A binder for this site has to satisfy two kinds of chemistry at once. A stretch of helix rich in leucine offers a greasy surface to cover, while nearby charged side chains, a tyrosine and the backbone of a loop need polar partners if they are to give up their water. The target is a bacterial DNA-binding transcriptional regulator of the PadR family, possibly one domain of the full protein.

Target sequence: MREFLRGAVRLHILHHAAEQEIHGAWMTEELARHGYAISPGTLYPTLHRLEAEGLLTSEQRTVDGRVRRVYRATEAGRAALAEDRRALAELARELLPDLD

The starting design is a helical minibinder of 84 residues: SLNVSSEQKWAFLDQLLRKIVKKNGISQSDFMRILRRAMEAAGDDDDDDDETVFSDIVDALKEQLGEDSEDVRLLERVWRRLNA

Structure prediction before any mutation:
């Protein structure tokens, strides 16, 4: 996975996990709808890394007779999302034309 | 000065790119083809870096919007600033 896509994928994961429980298959399809061709071999390690950092938490659930691991944002994950949004706003102020 | 992580820089580029695409009426399906083609062309081979993917995306946008598009020039300027 290119570093360009890794940053965008992190933001998408945190955004959705803060609003709802997500699972890997759903996230793969959601990213593909936005043009991100990310393999399961890249997505699942990303989810695991975010959980190891304390930004996501997960549990196994049985849904319609299938076991799925579902993720959601922790309080730290919501704080990280807010920080990412703040940093993006700062980049916009610095890099986009100043109308002054 | 730009005091942000590498992941934050790339998230910003993605958002700016998508804003430009939407503003200029490029359909989501056309944008998805542009992204897939650029990523496939870069392949896994060896250290093709994000610069190659970015350059291919910019070239495709120029084909659709023209070489003199203000939004494409903005995108190129932002890229240079983030990698300076």
């Amino acid at each position: 996975m290119r570093e360009f896509l890794r940053g965008a994928v992190r933001l998408h994961i945190l955004h959705h996990a803060a609003e709802q429980e997500i699972h890997g298959a759903w996230m793969t399809e959601e990213l593909a709808r936005h043009g991100y061709a990310i393999s399961p071999g890249t997505l699942y390690p990303t989810l695991h890394r975010l959980e190891a950092e304390g930004l996501l938490t997960s549990e196994q659930r049985t849904v319609d007779g299938r076991v799925r691991r579902v993720y959601r944002a922790t309080e730290a994950g919501r704080a990280a999302l807010a920080e990412d949004r703040r940093a993006l706003a700062e980049l916009a102020r610095e890099l986009l034309p100043d109308l002054d | 000065s730009l005091n942000v992580s590498s992941e934050q820089k790339w998230a910003f580029l993605d958002q700016l790119l998508r804003k430009i695409v939407k503003k200029n009426g490029i359909s989501q399906s056309d944008f998805m083809r542009i992204l897939r083609r650029a990523m496939e062309a870069a392949g896994d081979d060896d250290d093709d870096d994000d610069e190659t993917v970015f350059s291919d995306i910019v070239d495709a946008l120029k084909e659709q919007l023209g070489e003199d598009s203000e939004d494409v020039r903005l995108l190129e300027r932002v890229w240079r600033r983030l990698n300076a």

All structures and outcomes here are computed: a prediction of the interface settles each comparison, and nothing is measured in an assay.

In the starting model, the binder's first helix runs across the site, reaching the target's Phe4, Tyr36 and the leucine patch around Leu88 and Leu91. Its second helix meets the target loop around Gly35, its third sits by target Glu3, and its fourth covers target Leu95. Each step makes one mutation in the parent sequence, meaning the best binder so far.

## Step 1: Leu17Ala

Leu17Ala, in the first helix, outperforms the starting design in silico by a wide margin. The leucine only grazes target Phe4, and the alanine has no lasting contact with the target. Elsewhere, binder Ala11 now meets target Gly7, binder Ile57 reaches Phe4, and binder Asp50 pairs with target Arg2, while some contacts of binder Glu7 and Asp14 disappear. Removing bulk may let the helices settle differently around Phe4. Ala17 joins the parent sequence.

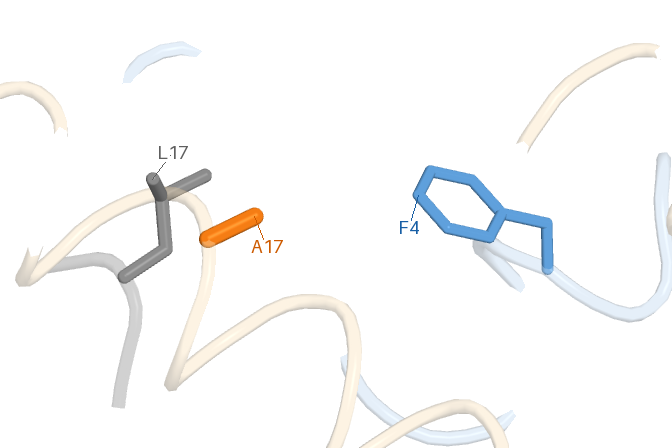
Leu17Ala beside target Phe4, with the old side chain in gray, the new one in orange and target residues in blue. The close-ups each come from a single predicted structure, whose polar contacts are dashed; a bond that most other predictions lack is treated as absent in the text.

## Step 2: Asp14Phe

Asp14Phe, one turn back along the same helix, is expected to hurt badly. The aspartate rests against target Tyr36 and hydrogen bonds to it. Phenylalanine touches more of the target, namely Phe4, Leu5, Ala8 and Tyr36, but cannot make that bond. The added nonpolar contact seems a poor trade for a well-placed polar one.

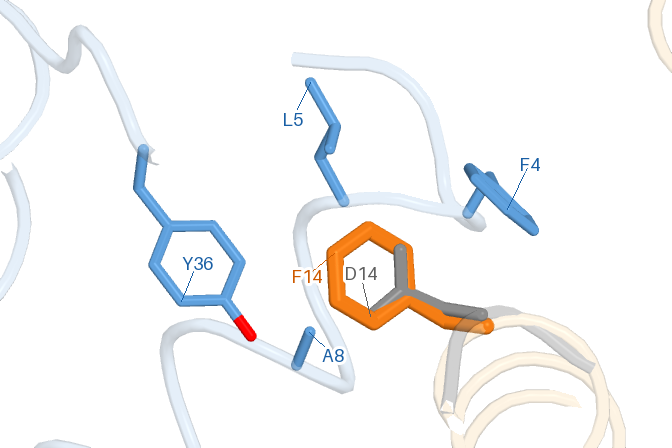
Asp14Phe with target Phe4, Leu5, Ala8 and Tyr36.

## Step 3: Met39Leu

For Met39Leu, in the second helix, the predicted effect is negative. Methionine lies against target Arg2, and leucine keeps that contact while adding target Leu5. Other contacts come and go, including the salt bridge from binder Asp50 to Arg2, which breaks. These changes do not clearly explain the result, though a branched side chain may fit less easily than flexible methionine.

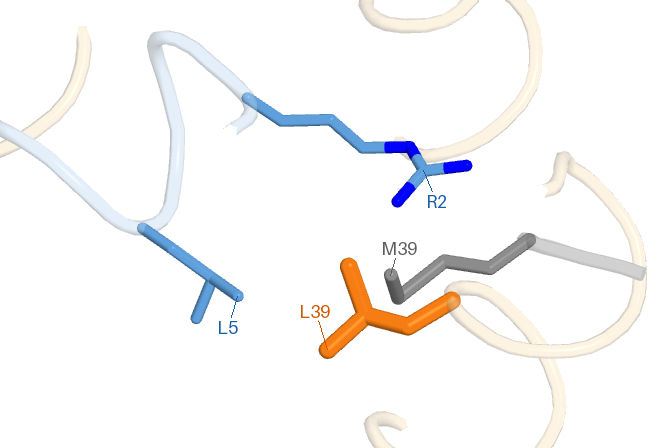
Met39Leu next to target Arg2 and Leu5.

## Step 4: Phe12Leu

With Phe12Leu in its first helix, the binder underperforms severely in silico. The parent's aromatic ring nestles among target Leu88, Leu91, Ala92 and Leu96. The mutant cannot be placed reliably on the target, so its contacts are unknown. Leucine is also hydrophobic, which suggests that this patch needs the ring's size and shape as well as its greasiness.

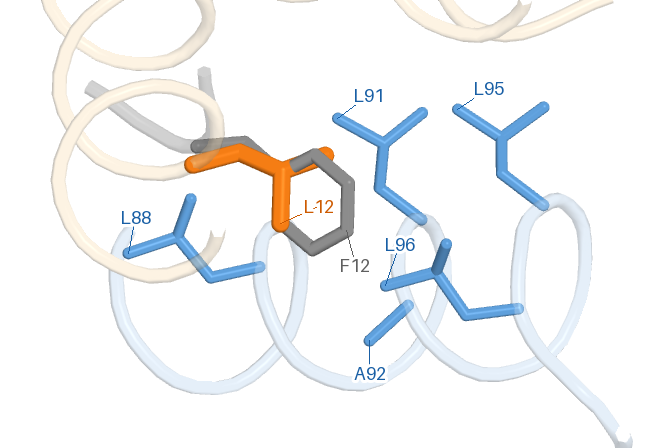
Phe12Leu among target Leu88, Leu91, Ala92, Leu95 and Leu96.

## Step 5: Met39Arg

Met39Arg puts a charge on the second helix and is expected to hurt. The side chain leaves target Arg2 and lies against target Met1 instead. Binder Ser6 also loses its hydrogen bond to target Glu3, and binder Glu7 switches its salt bridge from target Arg6 to Arg10. Repulsion from Arg2 may contribute, but neutral leucine also falls short, so methionine's particular fit probably matters.

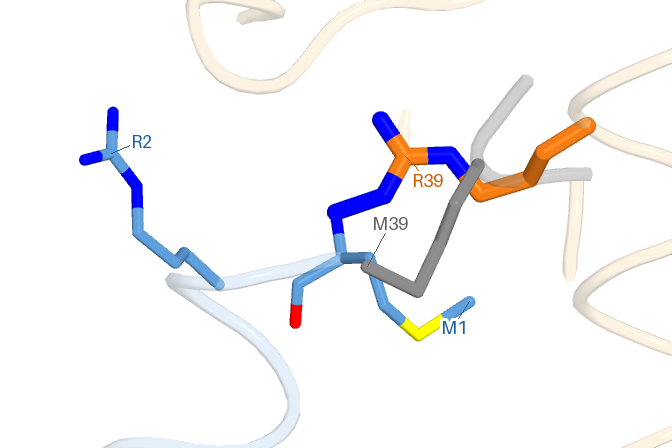
Met39Arg with target Met1 and Arg2.

## Step 6: Asp47Glu

The predicted effect of Asp47Glu, in the loop before the third helix, is neutral. Either acid sits near target Glu3, so lengthening the side chain leaves the like charges together. Binder Asp50 loses its salt bridge to target Arg2 while gaining contact with Glu3, hinting that this bridge is dispensable. The parent sequence keeps Asp47.

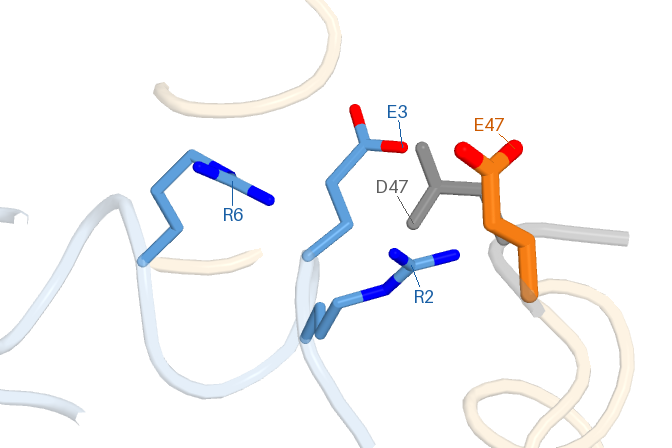
Asp47Glu near target Arg2, Glu3 and Arg6.

## Step 7: Gln15Met

Gln15Met, in the first helix, performs about as well as the parent sequence in silico. Glutamine brushes target Leu11 and Leu88, whereas methionine makes firmer contact with Leu88. A nonpolar side chain is a reasonable neighbor for leucine, yet it brings no clear predicted benefit here, and Gln15 stays.

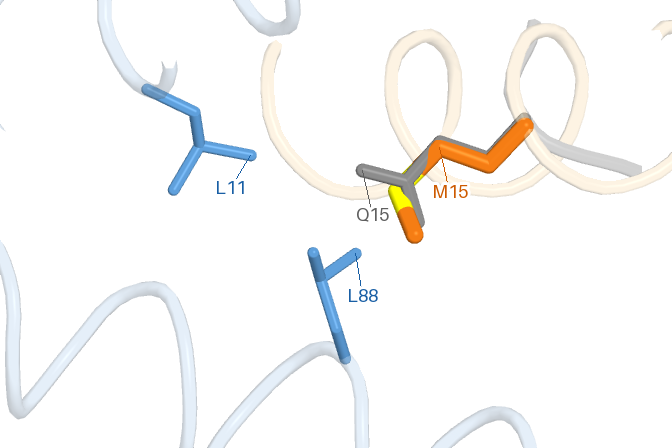
Gln15Met with target Leu11 and Leu88.

## Step 8: Gln8Tyr

Gln8Tyr, early in the first helix, has a strongly negative predicted effect. Glutamine hydrogen bonds to target Asp84 and leans on target Ala87. With tyrosine, no trustworthy arrangement of the complex emerges. Its hydroxyl can form hydrogen bonds too, but the long, rigid ring probably cannot fit where the slimmer amide does.

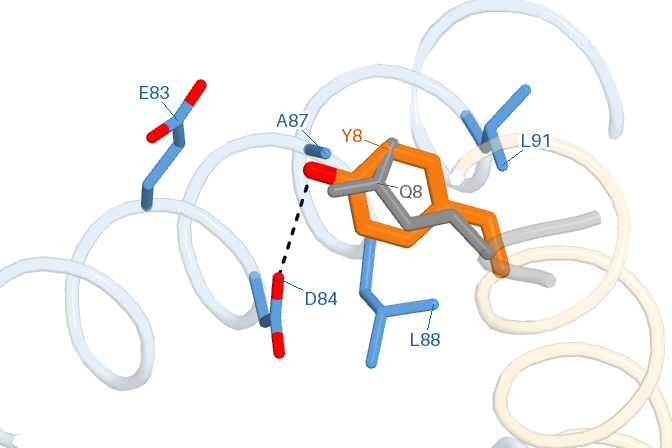
Gln8Tyr with target Glu83, Asp84, Ala87, Leu88 and Leu91.

## Step 9: Val4Ala

Val4Ala, in the binder's N-terminal loop, is expected to help. Valine touches target Ala87 and Leu91, and alanine retains only Leu91. Backbone hydrogen bonds appear from binder Ser1 to target Glu94 and from binder Met39 to target Arg2, while binder Leu2 lets go of Glu94. The smaller side chain may allow the tail to lie more comfortably along the target helix. The parent sequence now carries Val4Ala/Leu17Ala.

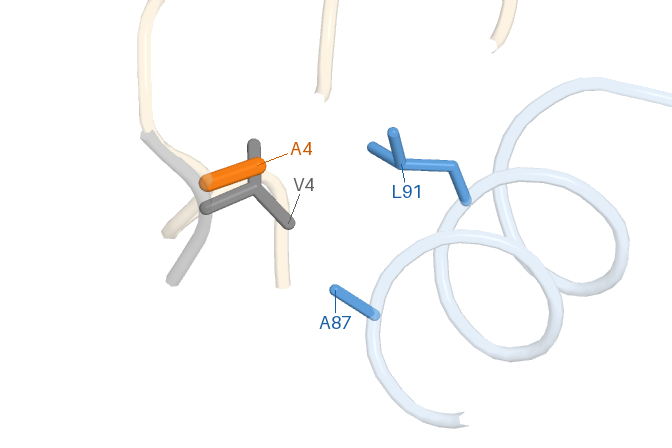
Val4Ala beside target Ala87 and Leu91.

## Step 10: Asp14Phe

On the updated parent sequence, Asp14Phe underperforms heavily in silico. As before, the ring reaches target Phe4, Leu5, Ala8 and Tyr36 at the cost of the hydrogen bond to Tyr36. This time binder Arg18 and Gln28 also lose their contacts with target Gly35. The same result in two backgrounds points to a problem with the substitution itself.

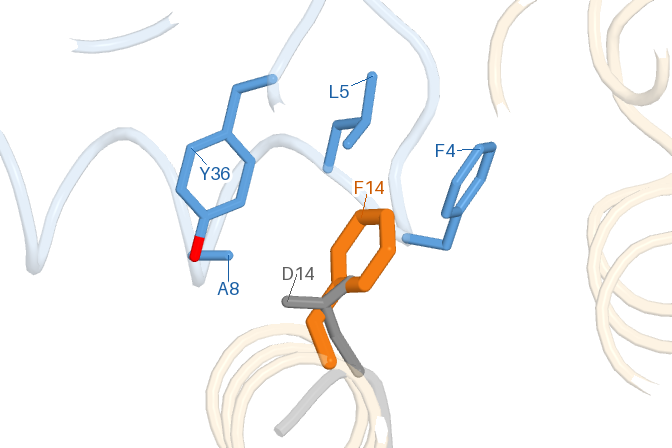
Asp14Phe and the target's Phe4, Leu5, Ala8 and Tyr36.

## Step 11: Asp14Pro

Asp14Pro is expected to hurt greatly. The modelled complex is too uncertain to read contacts from. Like phenylalanine, proline has no side-chain group to bond with target Tyr36. It also lacks a backbone amide hydrogen, so it may distort the helix that supplies much of the interface.

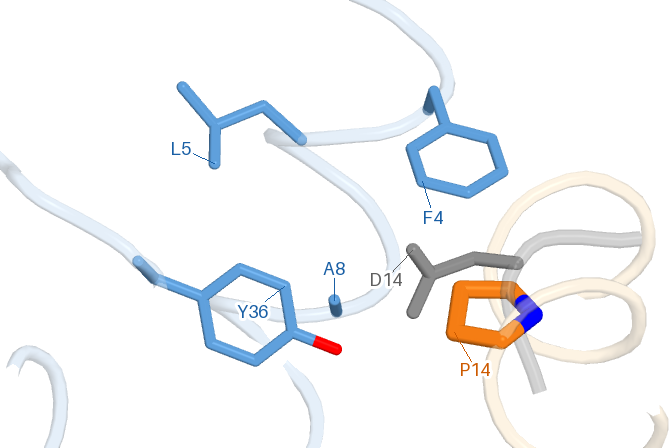
Asp14Pro with target Phe4, Leu5, Ala8 and Tyr36.

## Step 12: Leu82Lys

At the end of the fourth helix, Leu82Lys has a large negative predicted effect. Leucine sits against target Leu95, while lysine scarcely reaches it, and binder Leu2 loses contact with Leu95 as well. A charged side chain that prefers water probably loosens this hydrophobic cluster. Even a residue near the chain's end can matter.

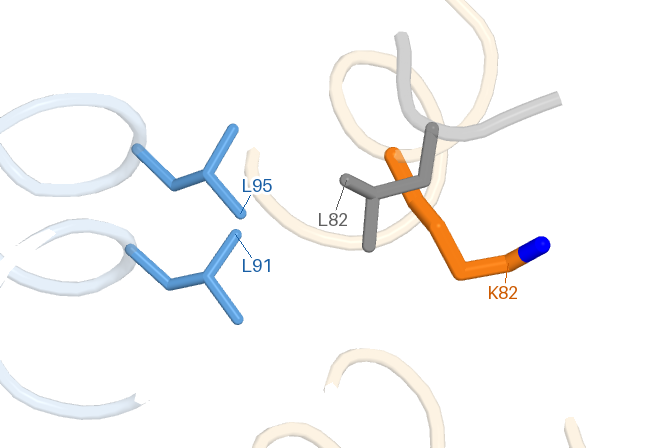
Leu82Lys near target Leu91 and Leu95.

## Step 13: Asp50Glu

Asp50Glu, in the third helix, sharply underperforms the parent sequence in silico. Despite the nearby like charge of target Glu3, the aspartate tucks against Glu3 and Phe4 and hydrogen bonds to the backbone of both. Glutamate only skims target Met1 and Glu3, and binder Val53 comes away from target Arg2. Aspartate is well suited to capping exposed amides at the start of a helix, and one extra methylene apparently spoils that geometry.

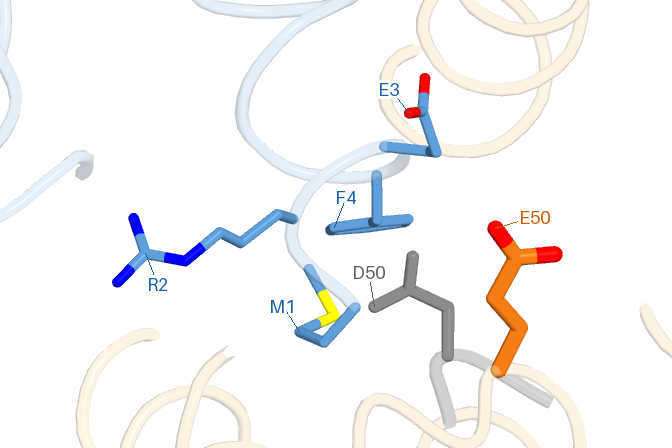
Asp50Glu with target Met1, Arg2, Glu3 and Phe4.

## Step 14: Arg18Lys

Arg18Lys preserves a positive charge on the first helix, and its predicted effect is strongly negative. Arginine hydrogen bonds to target Tyr36 and to the backbone of target His34 and Gly35. Lysine keeps the Tyr36 and His34 interactions but misses Gly35. Other contacts go too, including the bond from binder Asp50 to target Phe4. Arginine's broad guanidinium group likely spans this loop in a way that a single amine cannot.

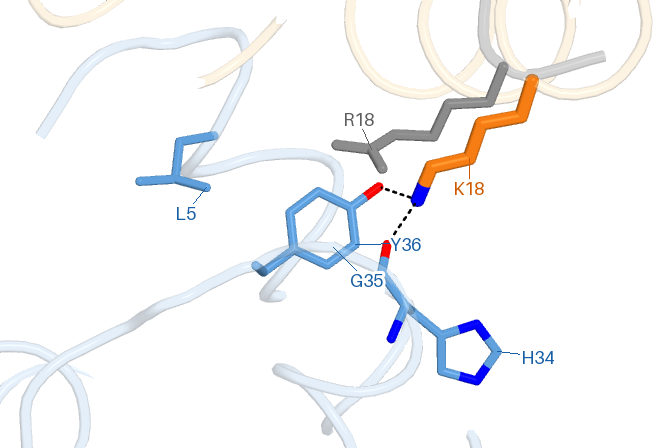
Arg18Lys with target Leu5, His34, Gly35 and Tyr36.

## Step 15: Met32Arg

Met32Arg, in the second helix, is expected to hurt. Methionine covers target Gly35, and arginine touches both Gly35 and target Arg33. Binder Leu35 gains contact with the same loop, but binder Arg18 and Gln28 lose their hold on Gly35. The new charge, close to another arginine, may unsettle the polar network there.

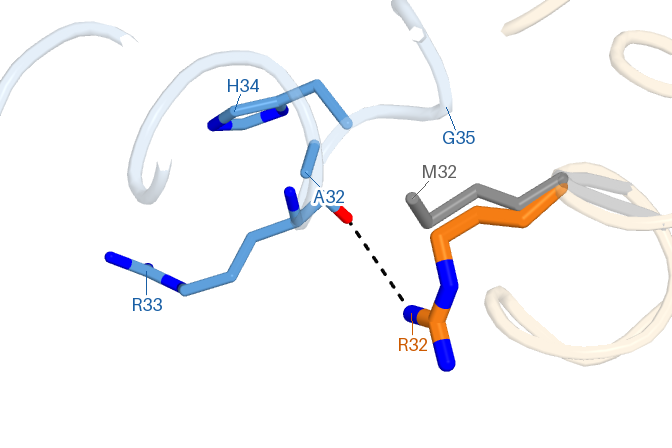
Met32Arg with target Ala32, Arg33, His34 and Gly35, the old binder superimposed on the new pose.

## Step 16: Asp48Trp

Asp48Trp, in the loop before the third helix, underperforms in silico. The aspartate has no persistent target partner, and tryptophan makes only glancing contact with target Arg2. Meanwhile, Arg2 loses its hydrogen bond to the backbone of binder Met39 and its contact with binder Val53. The bulky ring seems to disturb existing interactions while offering little of its own.

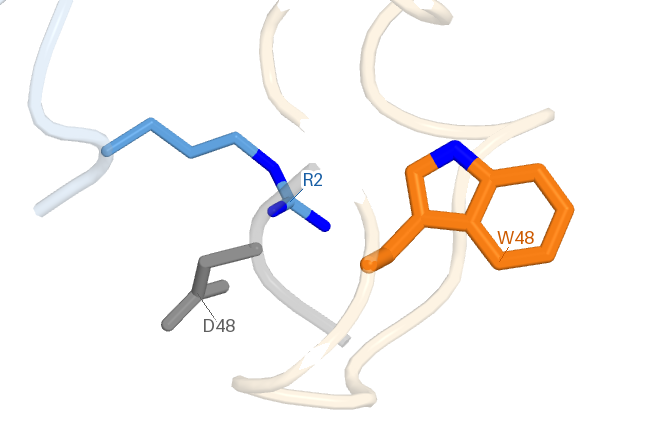
Asp48Trp near target Arg2, with the old binder overlaid on the new pose.

## What the predictions favor

The best design overall is Val4Ala/Leu17Ala, which far outperforms the start in silico and has a confidently predicted interface.

Final sequence: SLNASSEQKWAFLDQLARKIVKKNGISQSDFMRILRRAMEAAGDDDDDDDETVFSDIVDALKEQLGEDSEDVRLLERVWRRLNA

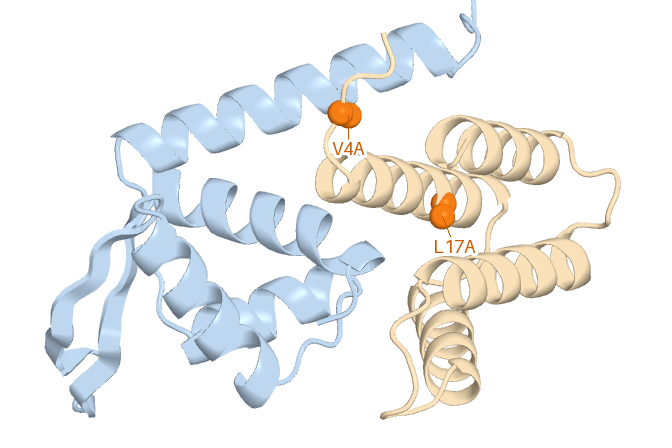
The whole final complex, with the target in pale blue, the binder in pale orange and the side chains that differ from the start as orange spheres.

On the target's leucine patch, the predictions favor an aromatic ring at binder position 12 and a hydrophobic leucine at position 82. Binder Leu2, Leu16, Leu74 and Val78 add to that cover, and binder Trp10, Leu35, Val53 and Ile57 surround target Phe4, although none of these is tested by mutation.

The polar positions appear to need exact geometry. The models favor binder Gln8 for target Asp84, binder Asp14 for target Tyr36, binder Arg18 for the target's His34 to Tyr36 segment, and binder Asp50 for the backbone of target Glu3 and Phe4. Methionine is preferred over the alternatives tried at binder positions 32 and 39, while positions 15 and 47 each tolerate the one substitution tried.

At binder positions 4 and 17, the predictions favor small alanine, probably because it lets the surrounding interface settle. They disfavor trading a hydrogen bond for bulk, putting proline in the first helix, adding positive charge at positions 32, 39 or 82, and placing a large ring at position 48. Where a side chain bonds to the target's backbone, as at positions 18 and 50, they favor keeping its length and shape along with its charge.